A glutamate on a helix of a bacterial ABM domain-containing protein sits at the heart of the site covered by the starting design, an antibody Fv. Every structure described here is a model, and each gain, loss or tie is a computed estimate, not a measurement.

Target sequence: MTKKLSIVRFKPKPEHFDEFIEAIKERNNGDTAMTEFKLMKTATEVVVIGVRDPSVFDESVQSGVEWLDQHRHMLQEYDPINRHTIPITGDLVE

Starting Fv: VH: QVQLVQSGAEVKKPGASVKVSCKASGYTSTNLNISWVRQAPGQGLEWMGVIFGNGTTRYAQKLQGRVTMTTDTSTSTAYMELRSLRSDDTAVYYCARLLQLKFDVWGQGTTVTVSS VL: DIQMTQSPSSLSASVGDRVTITCRASEDIESDVSWYQQKPGKAPKLLIYAASILETGVPSRFSGSGSGTDFTLTISSLQPEDFATYYCQQSDYISTFGQGTKLEIK

A model of the two together, with the target as the first chain:
């Protein structure tokens, strides 16, 4: 089974930037669906890079949206369609 | 398909409390967020609050101090308790799933009547 | 708290009419607006979310528009089943409903 790789961009409000990074870390510590996890920051964005087994992918994505709904007050909106995230997901090529 | 089934109608006296349940079925996530909305007879929808899957709550300011929302994850059931009931708390109480900042699934409603 | 002000509070219209309902937020809420339809004795039904995105299974005669503070729900050609009460909602971690617009048959 081909694993799923996701790259999700967030744009935290400046006053919540470090707080949001800690929230991402806390979620990852309590959620083991990702077999690989990297967290990157730039001057303005936080990027989560993760690998998930396809068998748990849909449930894990929904759980992530439920978690995101709790934290949207920390984030800036990208646009009306994407709102608070820019995701890219595909099959992992090894 | 997620369905929300609420407990039955309640009749209460002023000063009492009521606790309404909302059981989720068809649910595949461990992190269900449930909002509560009420509607007095002939009136509009009034948001009461939300309980997130992690146990965090947010309440409407006018209800702060009188409302408690909880969950029992082992039974996939959310609860809303409203204390110190008044006649103007007479309403239909709904639970609804919060997902992507919208209420896409609603319970059937629970009528609570407060009368002396 | 955000206040959502709907207009009009009631409206009479005929089958086939084009109907517009507006909602104004007390502050900029980006596109955090949903629209619901409610028939008597029933739970509300989601029509539109993110200001303009049609919920699955909702007829294409319903549309939503707006951003910032001013939002509109439009029904392009009324059908008999569209006579109901409509609510806008500021959709965030704290939520607020508009007071509702009752759409009645003329």
């Amino acid at each position: 089974m081909t694993k799923k790789l996701s790259i999700v961009r967030f744009k935290p409000k400046p006053e919540h930037f470090d707080e949001f990074i800690e929230a991402i870390k806390e979620r990852n510590n309590g959620d083991t669906a990702m077999t690989e996890f990297k967290l990157m920051k730039t001057a303005t964005e936080v990027v989560v890079i993760g690998v998930r087994d396809p068998s748990v992918f849909d449930e894990s994505v929904q759980s992530g949206v439920e978690w995101l709904d709790q934290h949207r007050h920390m984030l800036q909106e990208y646009d009306p369609i994407n709102r608070h995230t820019i995701p890219i997901t595909g099959d992992l090529v090894e | 398909q997620v369905q929300l089934v609420q407990s039955g109608a309640e009749v209460k006296k002023p000063g009492a409390s009521v606790k309404v349940s909302c059981k989720a079925s068809g649910y595949t996530s461990t992190n269900l967020n449930i909002s509560w909305v009420r509607q007095a007879p002939g009136q509009g929808l009034e948001w009461m609050g939300v309980i997130f899957g992690n146990g965090t709550t947010r309440y409407a300011q006018k209800l702060q101090g009188r409302v408690t929302m909880t969950t029992d994850t082992s039974t996939s059931t959310a609860y809303m308790e409203l204390r110190s009931l008044r006649s103007d708390d007479t309403a239909v109480y709904y639970c609804a799933r919060l997902l992507q900042l919208k209420f896409d699934v609603w319970g059937q409603g629970t009528t609570v009547t407060v009368s002396s | 708290d955000i206040q959502m002000t709907q207009s009009p509070s009631s409206l009479s219209a005929s089958v086939g009419d084009r109907v517009t309902i507006t909602c104004r937020a007390s502050e900029d809420i980006e596109s955090d607006v949903s629209w619901y339809q409610q028939k008597p004795g029933k739970a509300p039904k989601l029509l539109i979310y993110a200001a303009s995105i049609l919920e699955t299974g909702v007829p294409s005669r319903f549309s939503g528009s707006g951003s910032g503070t001013d939002f509109t729900l439009t029904i392009s050609s009324l059908q008999p089943e569209d006579f109901a009460t409509y609510y806008c909602q500021q959709s965030d971690y704290i939520s607020t409903f508009g007071q509702g617009t009752k759409l009645e048959i003329k």

Numbering is sequential along each chain. Antibody residues are labelled heavy or light, and all others belong to the target. The glutamate is E66, which meets heavy Y27, S29, N31, N33 and L99. Heavy F52 and N54 cover Q70, while light D32 forms a salt bridge with R83. Each variant is compared with the parent sequence, the best design up to that point.

Heavy N54T with heavy R58M is expected to be a much weaker binder. In CDR-H2, heavy N54 hydrogen-bonds to Q70 and rests against it, while heavy R58 grazes H73. The variant cannot be placed reliably on the target, so its contacts are unknown and neither swap can be singled out.

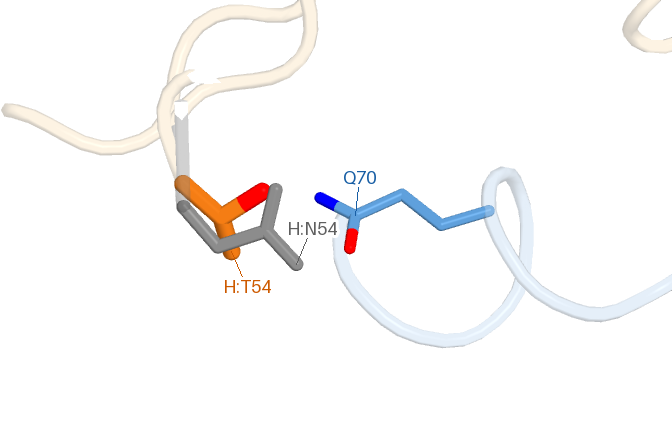
Heavy N54T beside target Q70, with the old side chain in gray, the new one in orange and target residues in blue. Each close-up shows one of several predicted models, with close polar atoms joined by dashes; the text goes by what most predictions agree on, which may be fewer bonds.

Heavy L99F is expected to help. The leucine in CDR-H3 lies against V65 and E66, and phenylalanine keeps both while reaching Q62. The broader ring probably covers more of the helix, including the nonpolar stems of its polar side chains. This variant becomes the parent sequence.

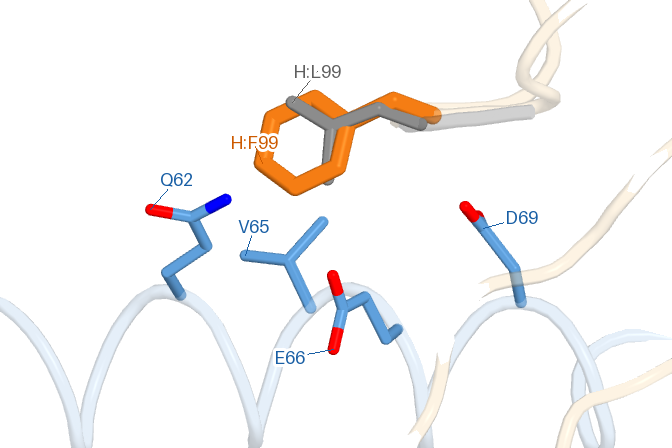
Heavy L99F with target Q62, V65, E66 and D69.

Pairing heavy L101I with light S31T is expected to hurt. At heavy 101 in CDR-H3, either residue packs against R72 and makes a backbone hydrogen bond to D69. At light 31 in CDR-L1, either touches P80. Both swaps add branching near the backbone, but the unchanged contacts do not explain the loss.

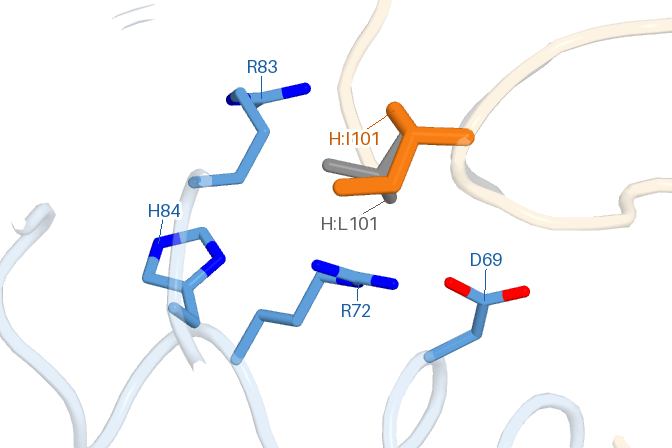
Heavy L101I with target D69, R72, R83 and H84.

A variant carrying heavy Y27R and heavy L98W is expected to be a weaker binder. In CDR-H1, arginine trades the tyrosine's hydrogen bond to E66 for one to Q62 and a salt bridge with E59. Tryptophan in CDR-H3, like leucine, only brushes D69, and heavy L101 loses its backbone hydrogen bond to that residue. The bulky ring may disturb the loop, though either swap could be responsible.

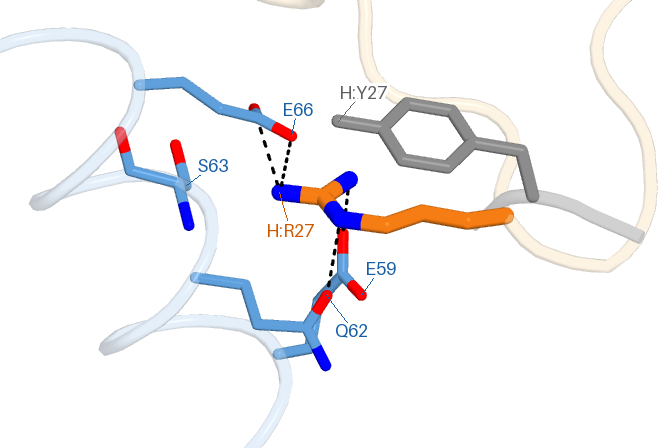
Heavy Y27R with target E59, Q62, S63 and E66.

Heavy L101E is expected to make little difference. Glutamate keeps the leucine's contacts with D69 and R72 and adds salt bridges to R72 and R83. Light S31 gains a hydrogen bond to E77, light A50 meets R83, and light D32 no longer sits near the like-charged E77. The cost of taking a charge out of water may cancel these gains. The parent sequence stays as it is.

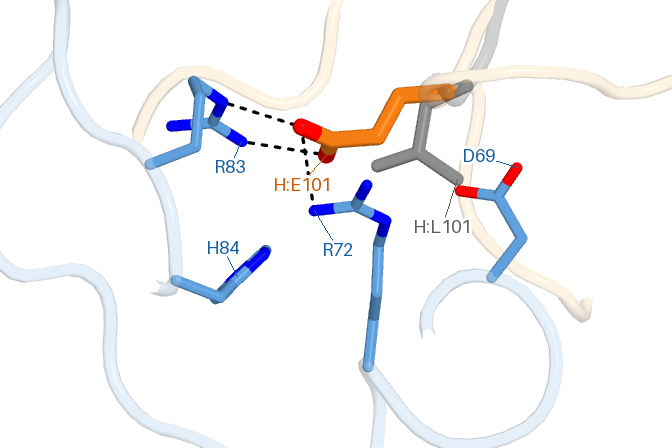
Heavy L101E with target D69, R72, R83 and H84.

Light I53R is expected to hurt. The isoleucine in CDR-L2 has no lasting contact, whereas arginine lies against I81 and hydrogen-bonds to its backbone. Light S31 also meets R83. The added contacts do not account for the result, although a positive charge near R83 may be unwelcome.

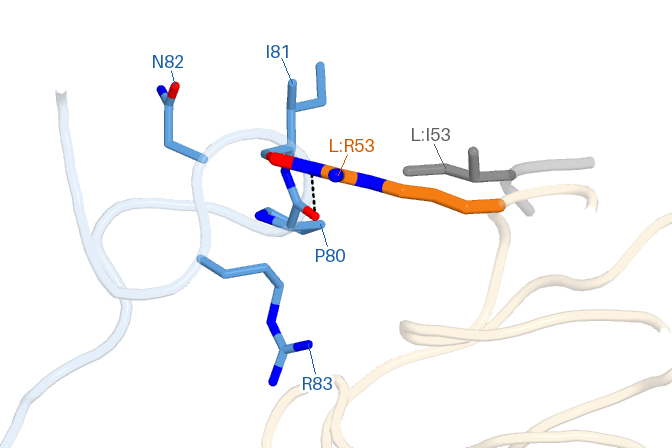
Light I53R with target P80, I81, N82 and R83.

Heavy N54S together with heavy L101E is expected to be a stronger binder. Serine gives up the asparagine's packing against Q70 but keeps a hydrogen bond, and heavy T56 adds another. The glutamate again bridges R72 and R83. Heavy L98 settles against D69 and light A50 against R83, while light S31 leaves P80 and light D32 is clear of E77. Since heavy L101E alone is neutral, the serine seems to matter, by itself or in combination, perhaps by letting CDR-H2 fit around Q70. Both swaps enter the parent sequence.

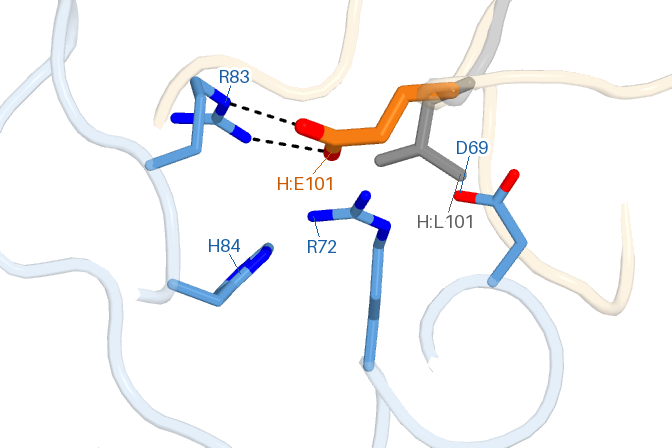
Heavy L101E, one of the paired swaps, with target D69, R72, R83 and H84.

With heavy T28K, expected binding is about the same. The threonine in CDR-H1 only skims Q62, and lysine finds no stable partner, so little is lost or gained. The swap is not kept.

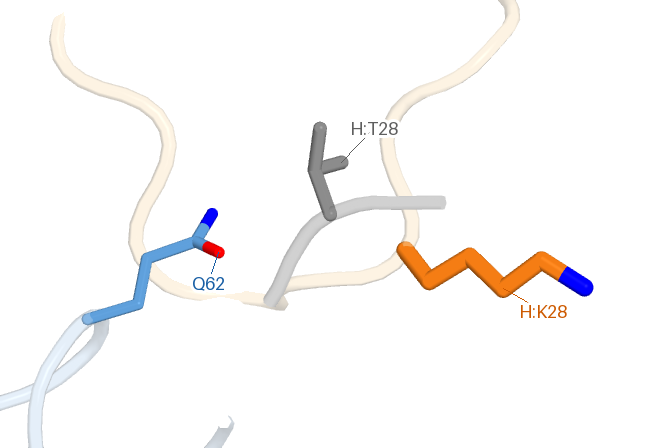
Heavy T28K near target Q62.

Combining heavy F52Q with light I53F is expected to hurt badly. Glutamine still touches Q70, as the phenylalanine does, but heavy S54 and T56 lose their hydrogen bonds to it. Light 53 stays marginal, brushing I81 as well as P80, and light A50 leaves R83. The heavy F52 ring may hold Q70 in place for its neighbours, but neither swap is tested alone.

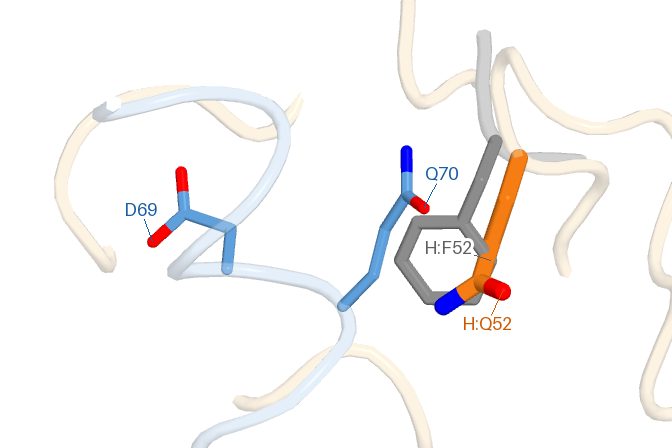
Heavy F52Q with target D69 and Q70.

Heavy L32A is expected to be roughly neutral. Neither side chain at this CDR-H1 position holds on to the target. Heavy T28 gains a hydrogen bond to Q62 while heavy N31 lets go of S63 and E66, apparently an even trade. The parent sequence keeps its leucine.

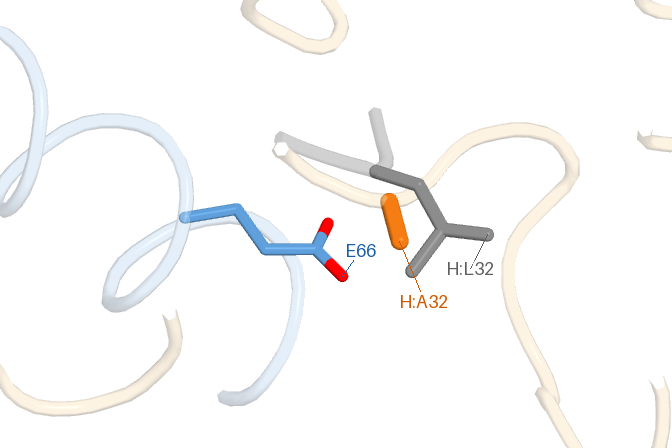
Heavy L32A near target E66.

The light V33L variant is expected to be a stronger binder. Neither residue makes steady contact, so the effect is probably indirect, with the larger side chain adjusting how CDR-L1 sits. Light S31 returns to P80 and light D92 packs against R72, although light D32 loses its salt bridge with R83. The swap joins the parent sequence.

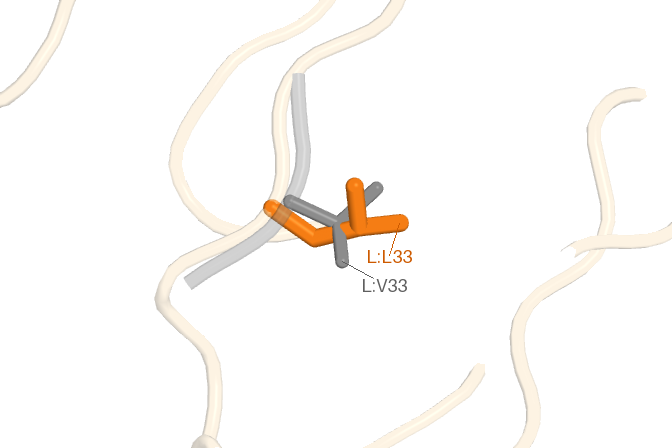
Light V33L, with no target residue close enough to be drawn.

Heavy F99Y is expected to leave binding about where it is. Tyrosine covers Q62, V65 and E66 just as phenylalanine does, and its hydroxyl finds no evident role. Phenylalanine stays.

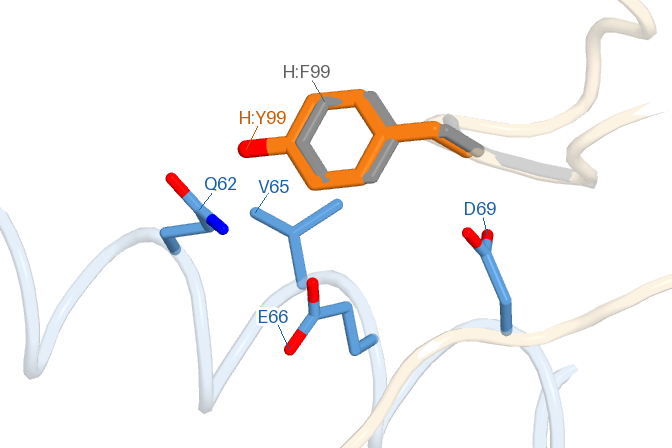
Heavy F99Y with target Q62, V65, E66 and D69.

Heavy F99K is expected to be a far weaker binder. Lysine abandons the ring's packing on Q62, V65 and E66 and merely grazes D69. Hydrogen bonds from heavy Y27 to Q62 and heavy T56 to Q70 disappear, as does the contact of heavy L98 with D69. Despite the nearby acids, this spot appears to need nonpolar surface more than a positive charge.

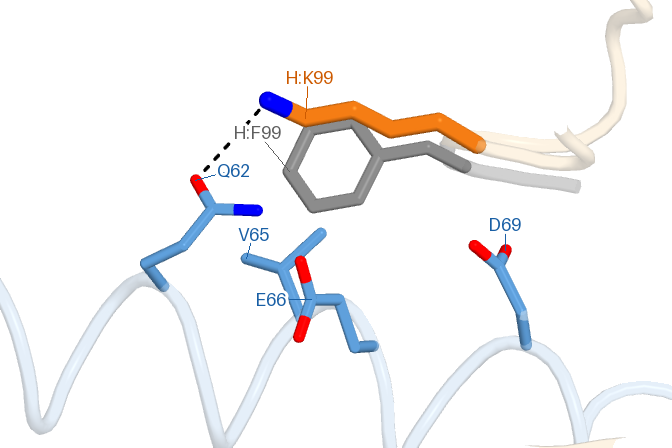
Heavy F99K with target Q62, V65, E66 and D69.

Swapping in heavy E101Q is expected to hurt greatly. Glutamine keeps the backbone bond to D69 and the packing on R72, but the salt bridges give way to a hydrogen bond with R83, and light D92 leaves R72. Leucine matches glutamate in an earlier parent sequence, so charge is not the only option here. A polar group between these arginines may simply need a negative charge to repay its burial.

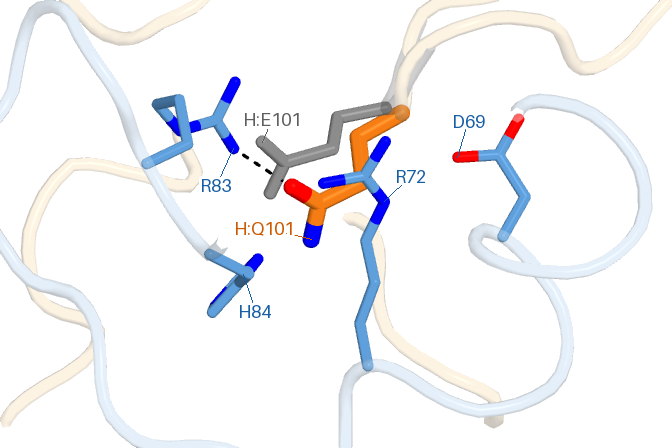
Heavy E101Q with target D69, R72, R83 and H84.

For heavy Y27F, no real change in binding is expected. Tyrosine hydrogen-bonds to and packs against Q62 and E66, while phenylalanine keeps no steady contact. Those interactions evidently add little overall, perhaps because water serves as well. The swap is not carried forward.

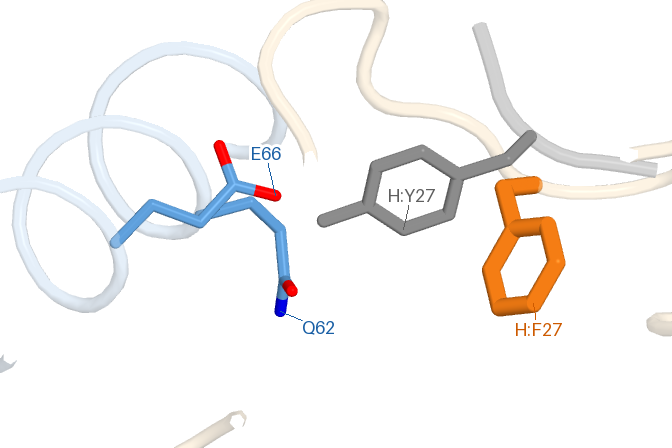
Heavy Y27F with target Q62 and E66.

The best design is the light V33L variant, which also carries heavy N54S, L99F and L101E. It has a confidently modelled interface and is expected to be a much stronger binder than the starting Fv.

Final Fv: VH: QVQLVQSGAEVKKPGASVKVSCKASGYTSTNLNISWVRQAPGQGLEWMGVIFGSGTTRYAQKLQGRVTMTTDTSTSTAYMELRSLRSDDTAVYYCARLFQEKFDVWGQGTTVTVSS VL: DIQMTQSPSSLSASVGDRVTITCRASEDIESDLSWYQQKPGKAPKLLIYAASILETGVPSRFSGSGSGTDFTLTISSLQPEDFATYYCQQSDYISTFGQGTKLEIK

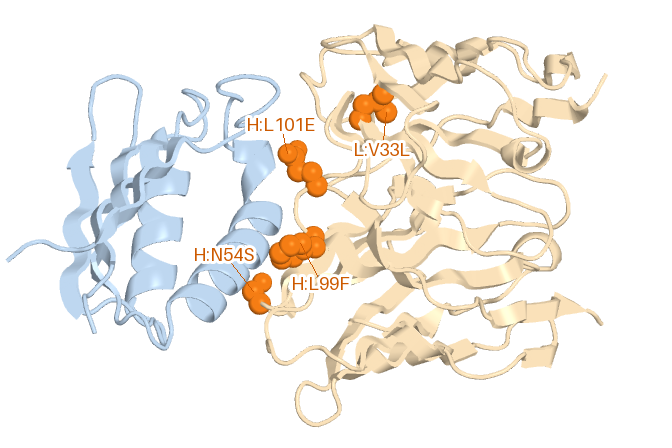
The final complex, with the target in pale blue, the antibody in pale orange and side chains that differ from the start as orange spheres.

Against this target, the predictions favor an aromatic ring, phenylalanine or tyrosine, at heavy 99 to cover Q62, V65 and E66. They favor glutamate at heavy 101, bridging R72 and R83, when paired with serine at heavy 54. That serine and heavy T56 hydrogen-bond to Q70 beside the heavy F52 ring, and leucine at light 33 seems to support the interface from behind. Heavy 27, 28 and 32 tolerate phenylalanine, lysine and alanine respectively. The clearest things to avoid are lysine at heavy 99, glutamine at heavy 101 and arginine at light 53. Heavy N54T, F52Q, L101I, Y27R and L98W, like heavy R58M and light S31T and I53F, are suspect only as members of unfavorable pairs.